# Mutating a nanobody against a Pedobacter DUF1292 domain-containing protein

The target is a DUF1292 domain-containing protein from Pedobacter.

Target sequence: MENFNIQLLEKDYTIEPQENGTFRIFEGEEKIGVIYPEPGDLAIEWKTMDDLEEGFVAQIGELISEHNM

Starting nanobody, numbered sequentially along the chain: DVQLVESGGGLVQAGGSLRLSCAASGFTIIDYLMYWGRQAPGKGREWVSGILPGTDDTAYASSVKGRFTISRDNAKNTLYLQMNNLKPEDTALYYCAKVSTSGSIKFYWGQGTQVTVSS

Folding the sequences together gives this model.
């Protein structure tokens, strides 16, 4: 799986997929956190163990899901 | 082939304890994000606890934090959920899951093990 870029709120982020169930999130070369998908009843729920805002995690996760379609 | 087989469920009185096991085959559990989920009758699935690959950092749903402990035994390729101070609202089918993000996001589940907590 190759790294890819997404844009949220006019900022660019680099997504580094891991094969282990997680995704690393970078702004430029700075790692800002790790997020991972969980199955929800209606849709994938995106979570993190880092100090990241829930809305941000959900929005990044939605863009990741759209990229992998 | 990826297989997950849960065991250790049963009937227990409120305040009691159970330890669930999830025997994994077809992959090495230490290399993957693993979690426990549960589904009560007539309700949706609820994430319970997860354990990250490599670091073994753990996370818990607020409803179980302080009472449940996730762990794994790499030699047995088995995931555990130690459940203490059980409450009737913990009654559910408990299942373990593996997440794969190779290519697309895929979830692999076991058949589950039933936990019933009587008051």
């Amino acid at each position: 799986m190759e790294n890819f870029n997404i844009q949220l709120l006019e900022k660019d982020y680099t997504i580094e997929p891991q094969e282990n169930g997680t995704f690393r999130i970078f702004e430029g070369e700075e790692k800002i956190g790790v997020i991972y998908p969980e199955p929800g009843d209606l849709a994938i729920e995106w979570k993190t163990m880092d100090d990241l805002e829930e809305g941000f995690v959900a929005q990044i996760g939605e863009l990741i899901s759209e990229h992998n379609m | 082939d990826v297989q997950l087989v849960e065991s250790g469920g049963g009937l227990v009185q409120a305040g009691g304890s159970l330890r669930l096991s999830c025997a994994a085959s077809g992959f090495t559990i230490i290399d993957y994000l693993m979690y426990w989920g549960r589904q009560a009758p007539g309700k949706g699935r609820e994430w319970v606890s997860g354990i990250l690959p490599g670091t073994d950092d753990t996370a818990y749903a607020s409803s179980v934090k302080g009472r449940f402990t996730i762990s794994r035994d790499n030699a047995k390729n088995t995931l555990y959920l130690q459940m203490n101070n059980l409450k009737p609202e913990d009654t559910a089918l408990y299942y373990c899951a593996k997440v794969s993000t190779s290519g697309s996001i895929k979830f692999y589940w076991g058949q589950g093990t039933q936990v019933t907590v009587s008051s």

All structures and binding outcomes here are computed predictions, not measurements.

## Candidate 1: T58A

If we make T58A in the binder, do we lose affinity?

Prediction: No, affinity is about the same. In CDR2, threonine and alanine alike only graze target M49, so the threonine hydroxyl appears to add little. The starting design remains the best so far.

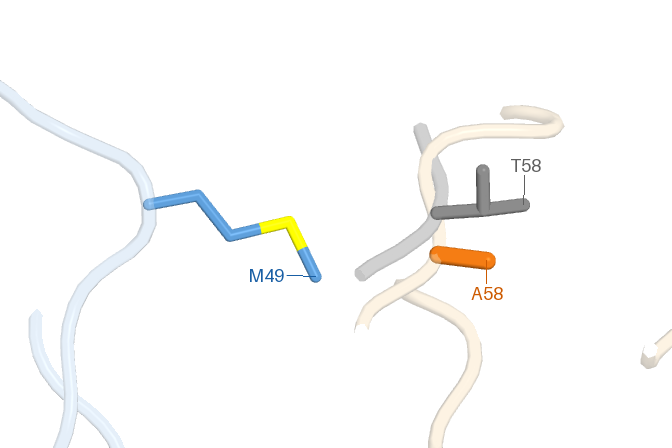
T58A beside target M49, with the old side chain in gray, the new one in orange and target residues in blue. Here and below, any dashes link polar atoms that lie close in one sampled model; some don't hold up in repeat predictions, and the text doesn't count them.

## Candidate 2: F107G

Does F107G leave the binder's affinity intact?

Prediction: No, affinity drops. The binder's F107, in CDR3, lies against target P37, E38, P39 and I44, and with glycine there the binder cannot be placed reliably. Removing the ring probably uncovers this largely nonpolar patch and may loosen the loop. The mutation is dropped.

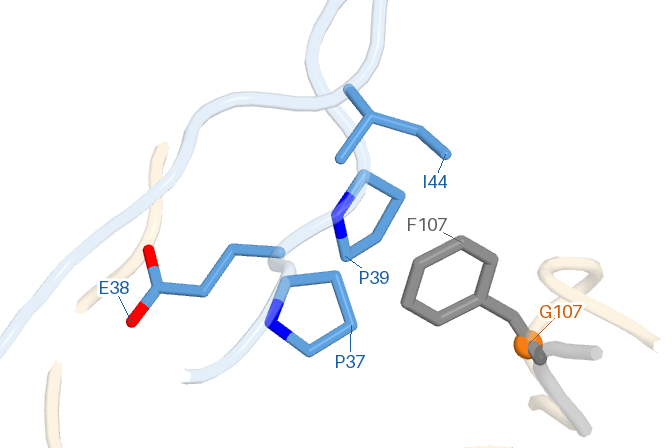
F107G laid onto the earlier design's pose, with target P37, E38, P39 and I44.

## Candidate 3: Y32F and T101Q

Which direction does affinity move with Y32F and T101Q?

Prediction: Nowhere much; it stays roughly put. In CDR1, F32 keeps the tyrosine's contact with target N20 and adds E19. In CDR3, Q101 gives up threonine's hydrogen bonds to the backbone of target Q18 and G21, but still meets F23 and reaches M1. Binder S102 and W109 lose their contacts with target E19 and P39, respectively. Gains and losses may cancel, and neither mutation is kept.

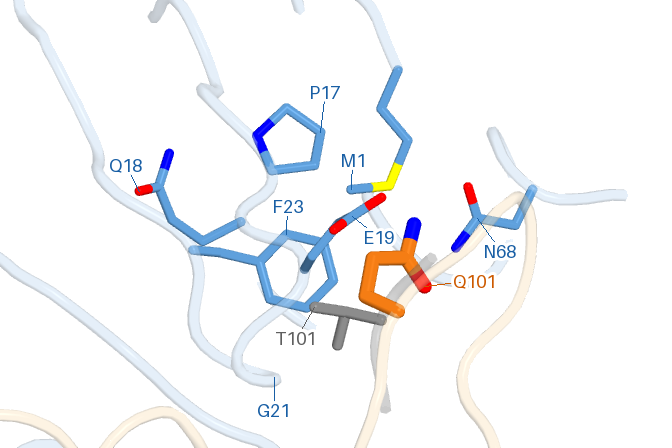
T101Q among target residues including M1, Q18, G21 and F23.

## Candidate 4: Y35S and V99P

Do Y35S and V99P compromise binding?

Prediction: They don't; they strengthen it. The smaller S35 in CDR1 still touches target P39, while P99 in CDR3 keeps valine's contact with target G21 but not P37. Binder T101 loses its hold on target Q18 and G21, whereas framework R45 gains a salt bridge and a backbone-to-backbone hydrogen bond with target D41.

Less bulk in CDR1 and a stiffer CDR3 may let the binder settle differently, though neither mutation can be credited alone. This becomes the best design so far.

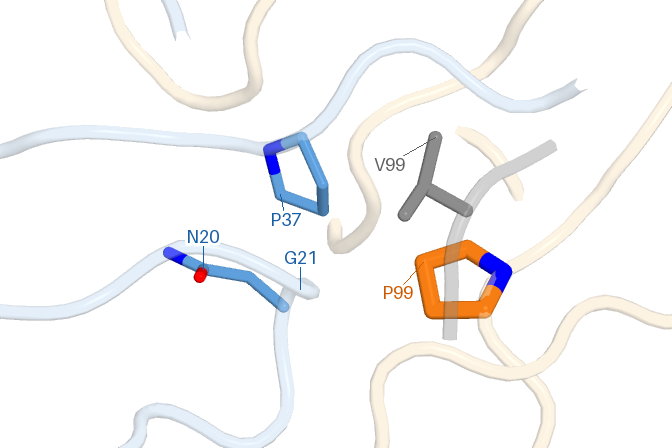
V99P with target N20, G21 and P37.

## Candidate 5: S35D, L52P and G103R

What is the effect of S35D, L52P and G103R on binding?

Prediction: Very unfavourable: binding suffers greatly. Beforehand, binder S35 meets target P39, L52 in CDR2 covers target Y36 and M49, and G103 in CDR3 skims target residues including M1 and F23. Afterwards, no dependable complex emerges. Aspartate could repel target E38, proline could distort CDR2, and arginine could be too large, but these causes cannot be separated. None of the three is kept.

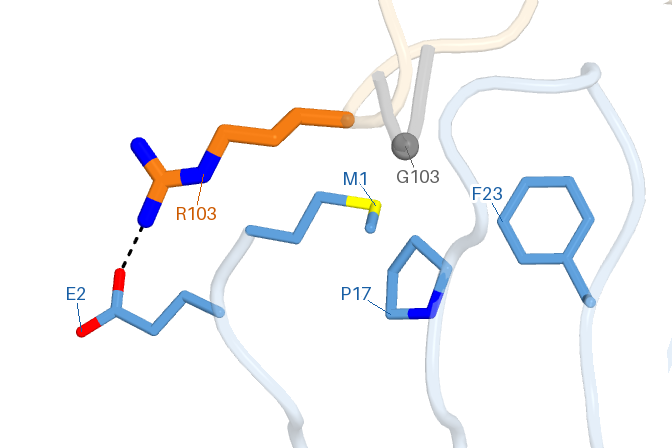
G103R with target M1, E2, P17 and F23.

## Candidate 6: L52M, S100D and T101V

If we make L52M, S100D and T101V, do we lose affinity?

Prediction: No, we gain a great deal. Binder T101 has no stable contact in the best design so far, whereas V101 rests on target G21 and F23. Swapping a hydroxyl for a methyl plausibly suits that aromatic surface. Binder M52 retains target M49 but loses Y36, and binder position 100 makes no lasting contact before or after.

Further along CDR3, S104 gains a hydrogen bond to the backbone of target N68, I105 trades target S65 for P37, and F107 adds target E38. The credit belongs to the three mutations as a set, and all are carried forward.

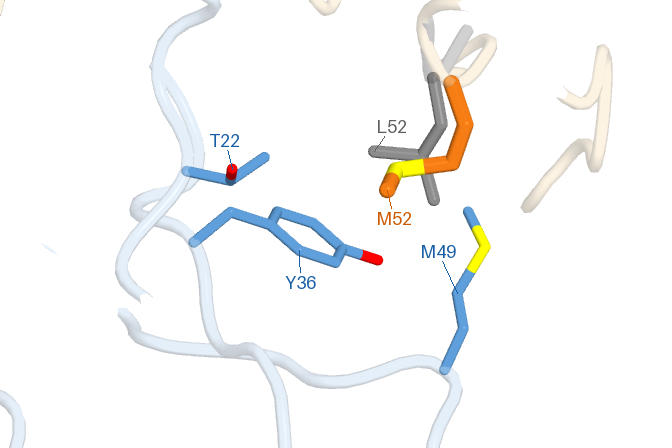
L52M with target T22, Y36 and M49.

## Candidate 7: L33H, P53L and V101T

Do L33H, P53L and V101T leave affinity intact?

Prediction: No, affinity drops. In CDR1, H33 preserves leucine's backbone hydrogen bond with target N20 and its contact with Y36, adding T22 and a hydrogen bond to E38. In CDR2, L53 meets target N20 as proline does. Binder T101 stays on target G21 and F23 and adds a backbone hydrogen bond with N68.

Binder S35 and W47 also gain hydrogen bonds to target E38, while some packing against target E19, P39 and D41 disappears. The contacts do not clearly explain the decline; perhaps the new bonds fail to repay the cost of taking polar groups out of water. The set is discarded.

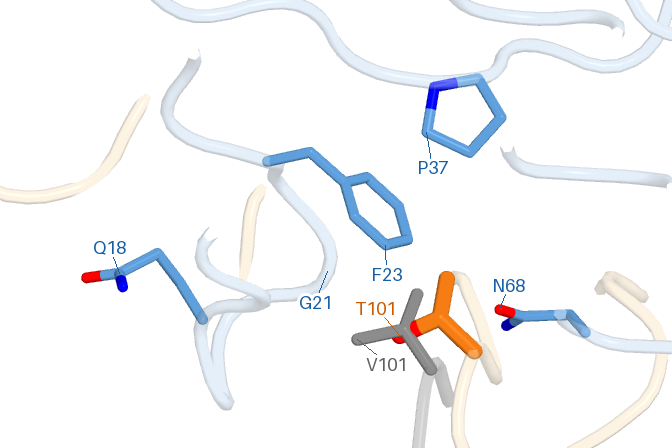
V101T with target Q18, G21, F23, P37 and N68.

## Candidate 8: P99Q and I105K

Which direction does affinity move with P99Q and I105K?

Prediction: Sharply downward. Binder P99 sits against target G21, and I105 in CDR3 occupies a hydrophobic patch formed by target F23, P37, I44 and W46. The mutant finds no convincing position on the target. Burying a charged lysine there is a likely cost, although losing proline's rigidity may matter too. Neither is kept.

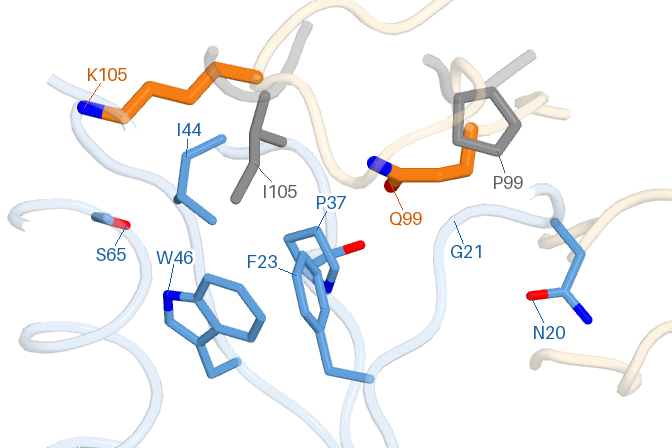
I105K and P99Q with target residues including G21, F23, P37, I44 and W46.

## Candidate 9: F107L

Does F107L compromise binding?

Prediction: It doesn't; it strengthens it. Leucine keeps the ring's contacts with target E38 and P39 and exchanges P37 for I44. Binder S35 moves from touching target P39 to hydrogen bonding with E38, binder W47 reaches target K47, and binder D57 reaches target M49. Framework R45 loses part of its contact with target D41.

Taken with F107G, this suggests the site needs a hydrophobic side chain, with leucine fitting better than a flat ring. This is now the best design so far.

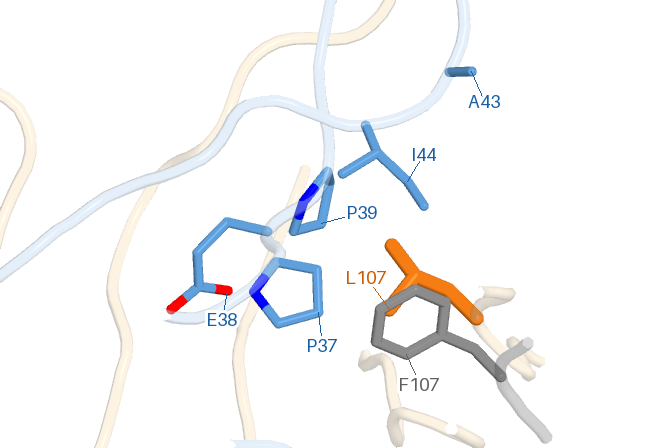
F107L with target P37, E38, P39, A43 and I44.

## Candidate 10: P53R and G103A

How do P53R and G103A affect binding to the target?

Prediction: Very unfavourably: binding is far weaker. Binder P53 leans on target N20, and binder G103 just brushes target N68. Once both are replaced, the binder's placement is uncertain. Proline restricts the backbone and glycine permits unusual turns, so either replacement could reshape its loop; arginine also adds bulk and charge. Both are dropped.

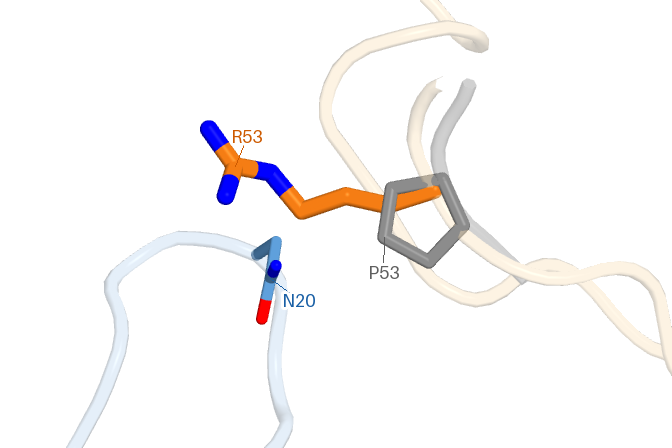
P53R laid onto the earlier design's pose, with target N20.

## Candidate 11: G103D and S104G

If we make G103D and S104G, do we lose affinity?

Prediction: Yes, affinity falls. Binder S104 hydrogen bonds to the backbone of target N68 through both its own backbone and its side chain, whereas G104 only skims target M1 and N68. Binder D103 loses glycine's faint touch on target N68. Nearby, binder V101 leaves target M1, and binder I105 trades target N68 for I64. The lost hydrogen bonds are a plausible cause, though either mutation could disrupt them. The pair is not kept.

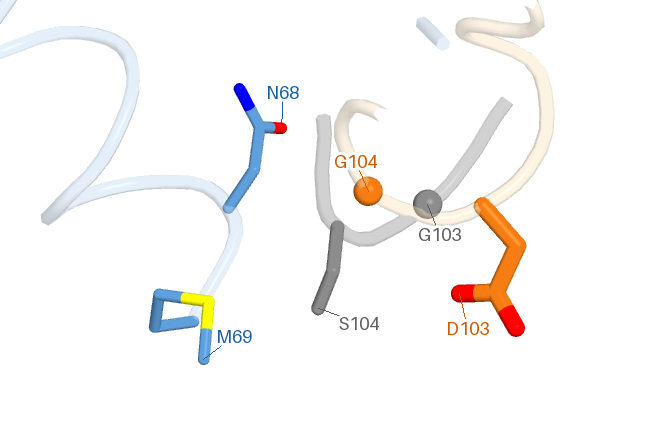
S104G and G103D with target N68 and M69.

## Candidate 12: L33Y and P53L

Do L33Y and P53L leave affinity intact?

Prediction: No, affinity drops steeply. Binder L33 and P53 both engage target N20, with the leucine also touching target Y36, and the mutant yields no trustworthy arrangement. Since L53 still reaches the target in candidate 7, the bulky tyrosine, alone or beside that leucine, may crowd the site. The best design so far is unchanged.

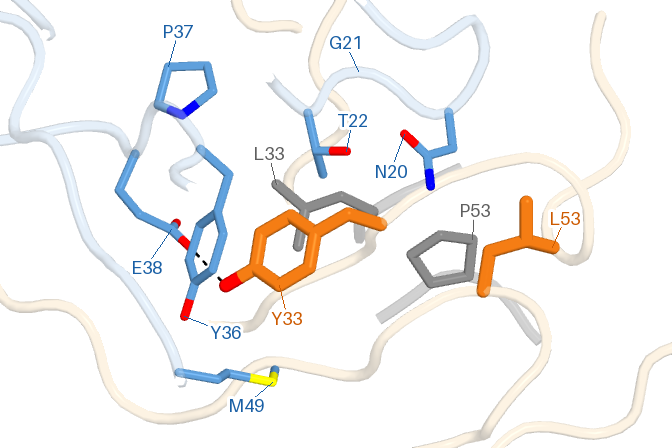
L33Y and P53L with target residues including N20, T22, Y36 and E38.

## Candidate 13: Y32F

Which direction does affinity move with Y32F alone?

Prediction: Nowhere; it stays about level. Either ring at this CDR1 position lies against target E19 and N20, suggesting that the hydroxyl is dispensable. The binder keeps Y32.

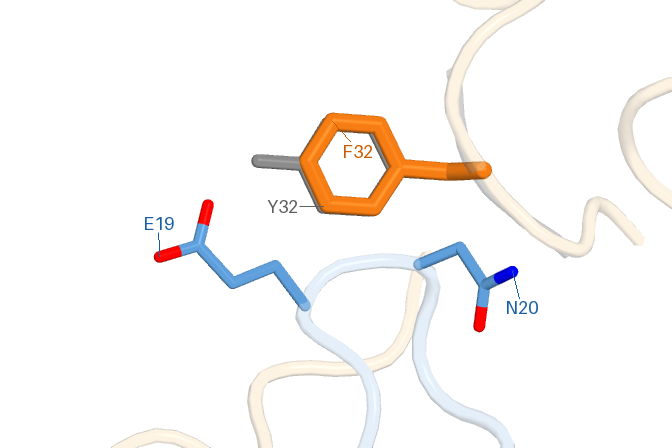
Y32F with target E19 and N20.

## Candidate 14: A97V, G103S and S104L

Do A97V, G103S and S104L compromise binding?

Prediction: Yes, severely. In CDR3, V97 meets target P39 more fully than alanine does, and S103, like glycine, hardly reaches target N68. Binder L104 replaces serine's hydrogen bonds to target N68 with packing against M1, P17 and F23.

Other contacts shift too: binder G44, R45 and M52 gain some, while binder W47 loses target P39 and binder D57 loses target M49. The added packing apparently cannot make up for the lost bonds or altered fit. All three mutations are discarded.

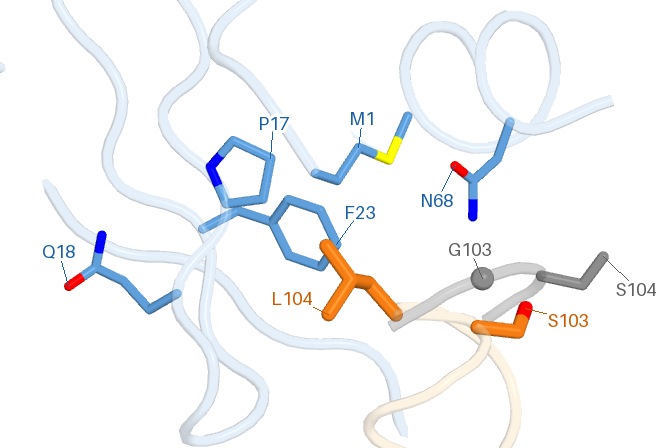
S104L and G103S, with the old binder laid onto the new pose, near target M1, P17, Q18, F23 and N68.

## Candidate 15: T58A

What is the effect of T58A on binding when made in the best design so far?

Prediction: Neutral: binding is essentially unaltered. As in the starting design, either side chain makes only glancing contact with target M49, consistent with a position at the interface's edge. The binder keeps T58.

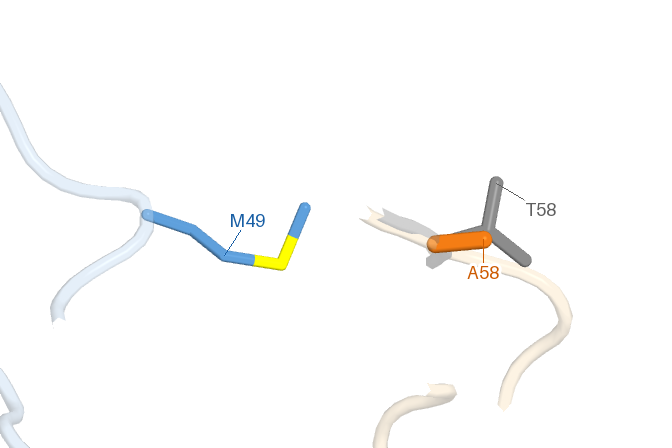
T58A with target M49.

## Candidate 16: K106M

If we make K106M, do we lose affinity?

Prediction: Yes, affinity falls a long way. K106 in CDR3 has only slight contact with target I44, yet the methionine variant cannot be positioned with any certainty. The contacts do not explain this. Lysine might support the loop's shape or complement the acidic target from a distance. The mutation is dropped.

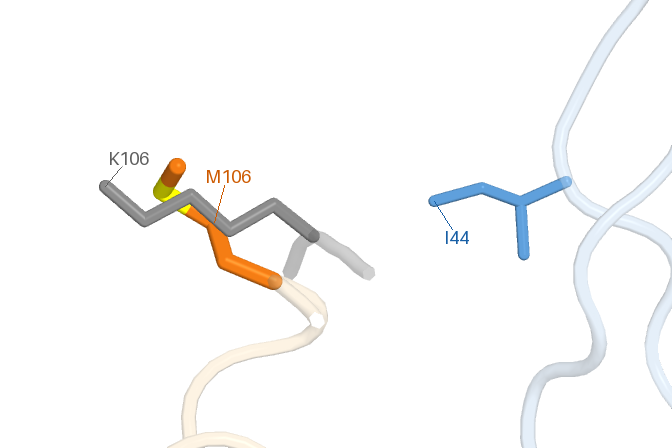
K106M with target I44.

## Candidate 17: Y32N, P99Q and V101F

Do Y32N, P99Q and V101F leave affinity intact?

Prediction: No, affinity drops heavily. Binder Y32 covers target E19 and N20, binder P99 meets target G21, and binder V101 fits against target M1, G21 and F23. No reliable complex is modelled after the change. A missing CDR1 ring, a looser CDR3 or an oversized phenylalanine could each contribute. None is kept.

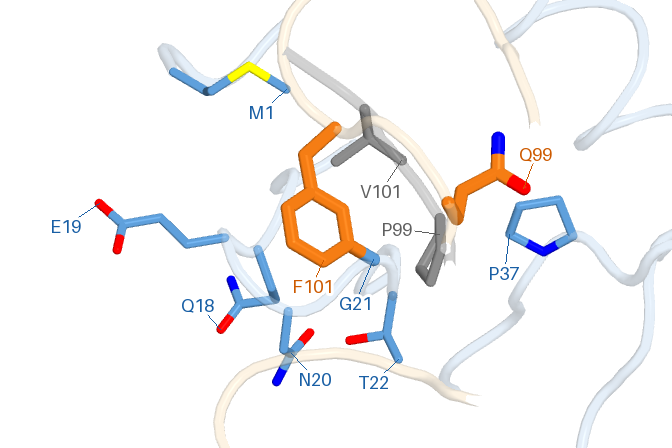
V101F and P99Q with target residues including M1, E19, N20 and G21.

## The final design

The best design overall is candidate 9, which carries Y35S, L52M, V99P, S100D, T101V and F107L. It is predicted to bind far better than the starting nanobody, and its interface is modelled with confidence.

Final sequence: DVQLVESGGGLVQAGGSLRLSCAASGFTIIDYLMSWGRQAPGKGREWVSGIMPGTDDTAYASSVKGRFTISRDNAKNTLYLQMNNLKPEDTALYYCAKPDVSGSIKLYWGQGTQVTVSS

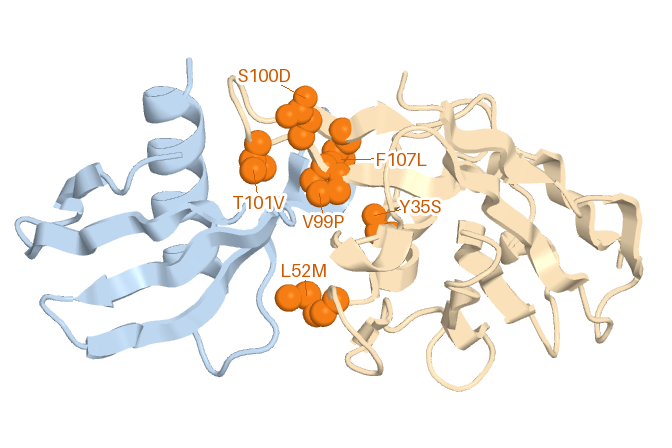
The whole final complex, with the target in pale blue, the binder in pale orange and side chains that differ from the start as orange spheres.

## What this target wants from a binder

The predictions favor medium-sized aliphatic side chains in CDR3: V101 against target M1, G21 and F23; I105 in the patch around target F23, P37, I44 and W46; and L107 against target E38, P39 and I44. Only F107L shows its benefit as a single mutation.

Around this core, the favored design forms hydrogen bonds from binder L33 to target N20, S35 to target E38, R45 to target D41 and S104 to target N68, mostly through backbone atoms. Binder M52 covers target Y36 and M49, and framework W47 lies over target E38, P39 and K47. Binder position 32 accepts tyrosine or phenylalanine, and position 58 accepts threonine or alanine.

The predictions also favor retaining binder K106 despite its slight contact, along with P53, P99 and G103, which may shape the loops, although the evidence for those three comes from combined mutations. They disfavor glycine at binder position 107 and combinations that put a charge at 105, put a ring at 33 or 101, or replace S104. Extra contacts alone do not ensure better predicted binding: the target appears to prefer a snug nonpolar fit with its backbone hydrogen bonds preserved.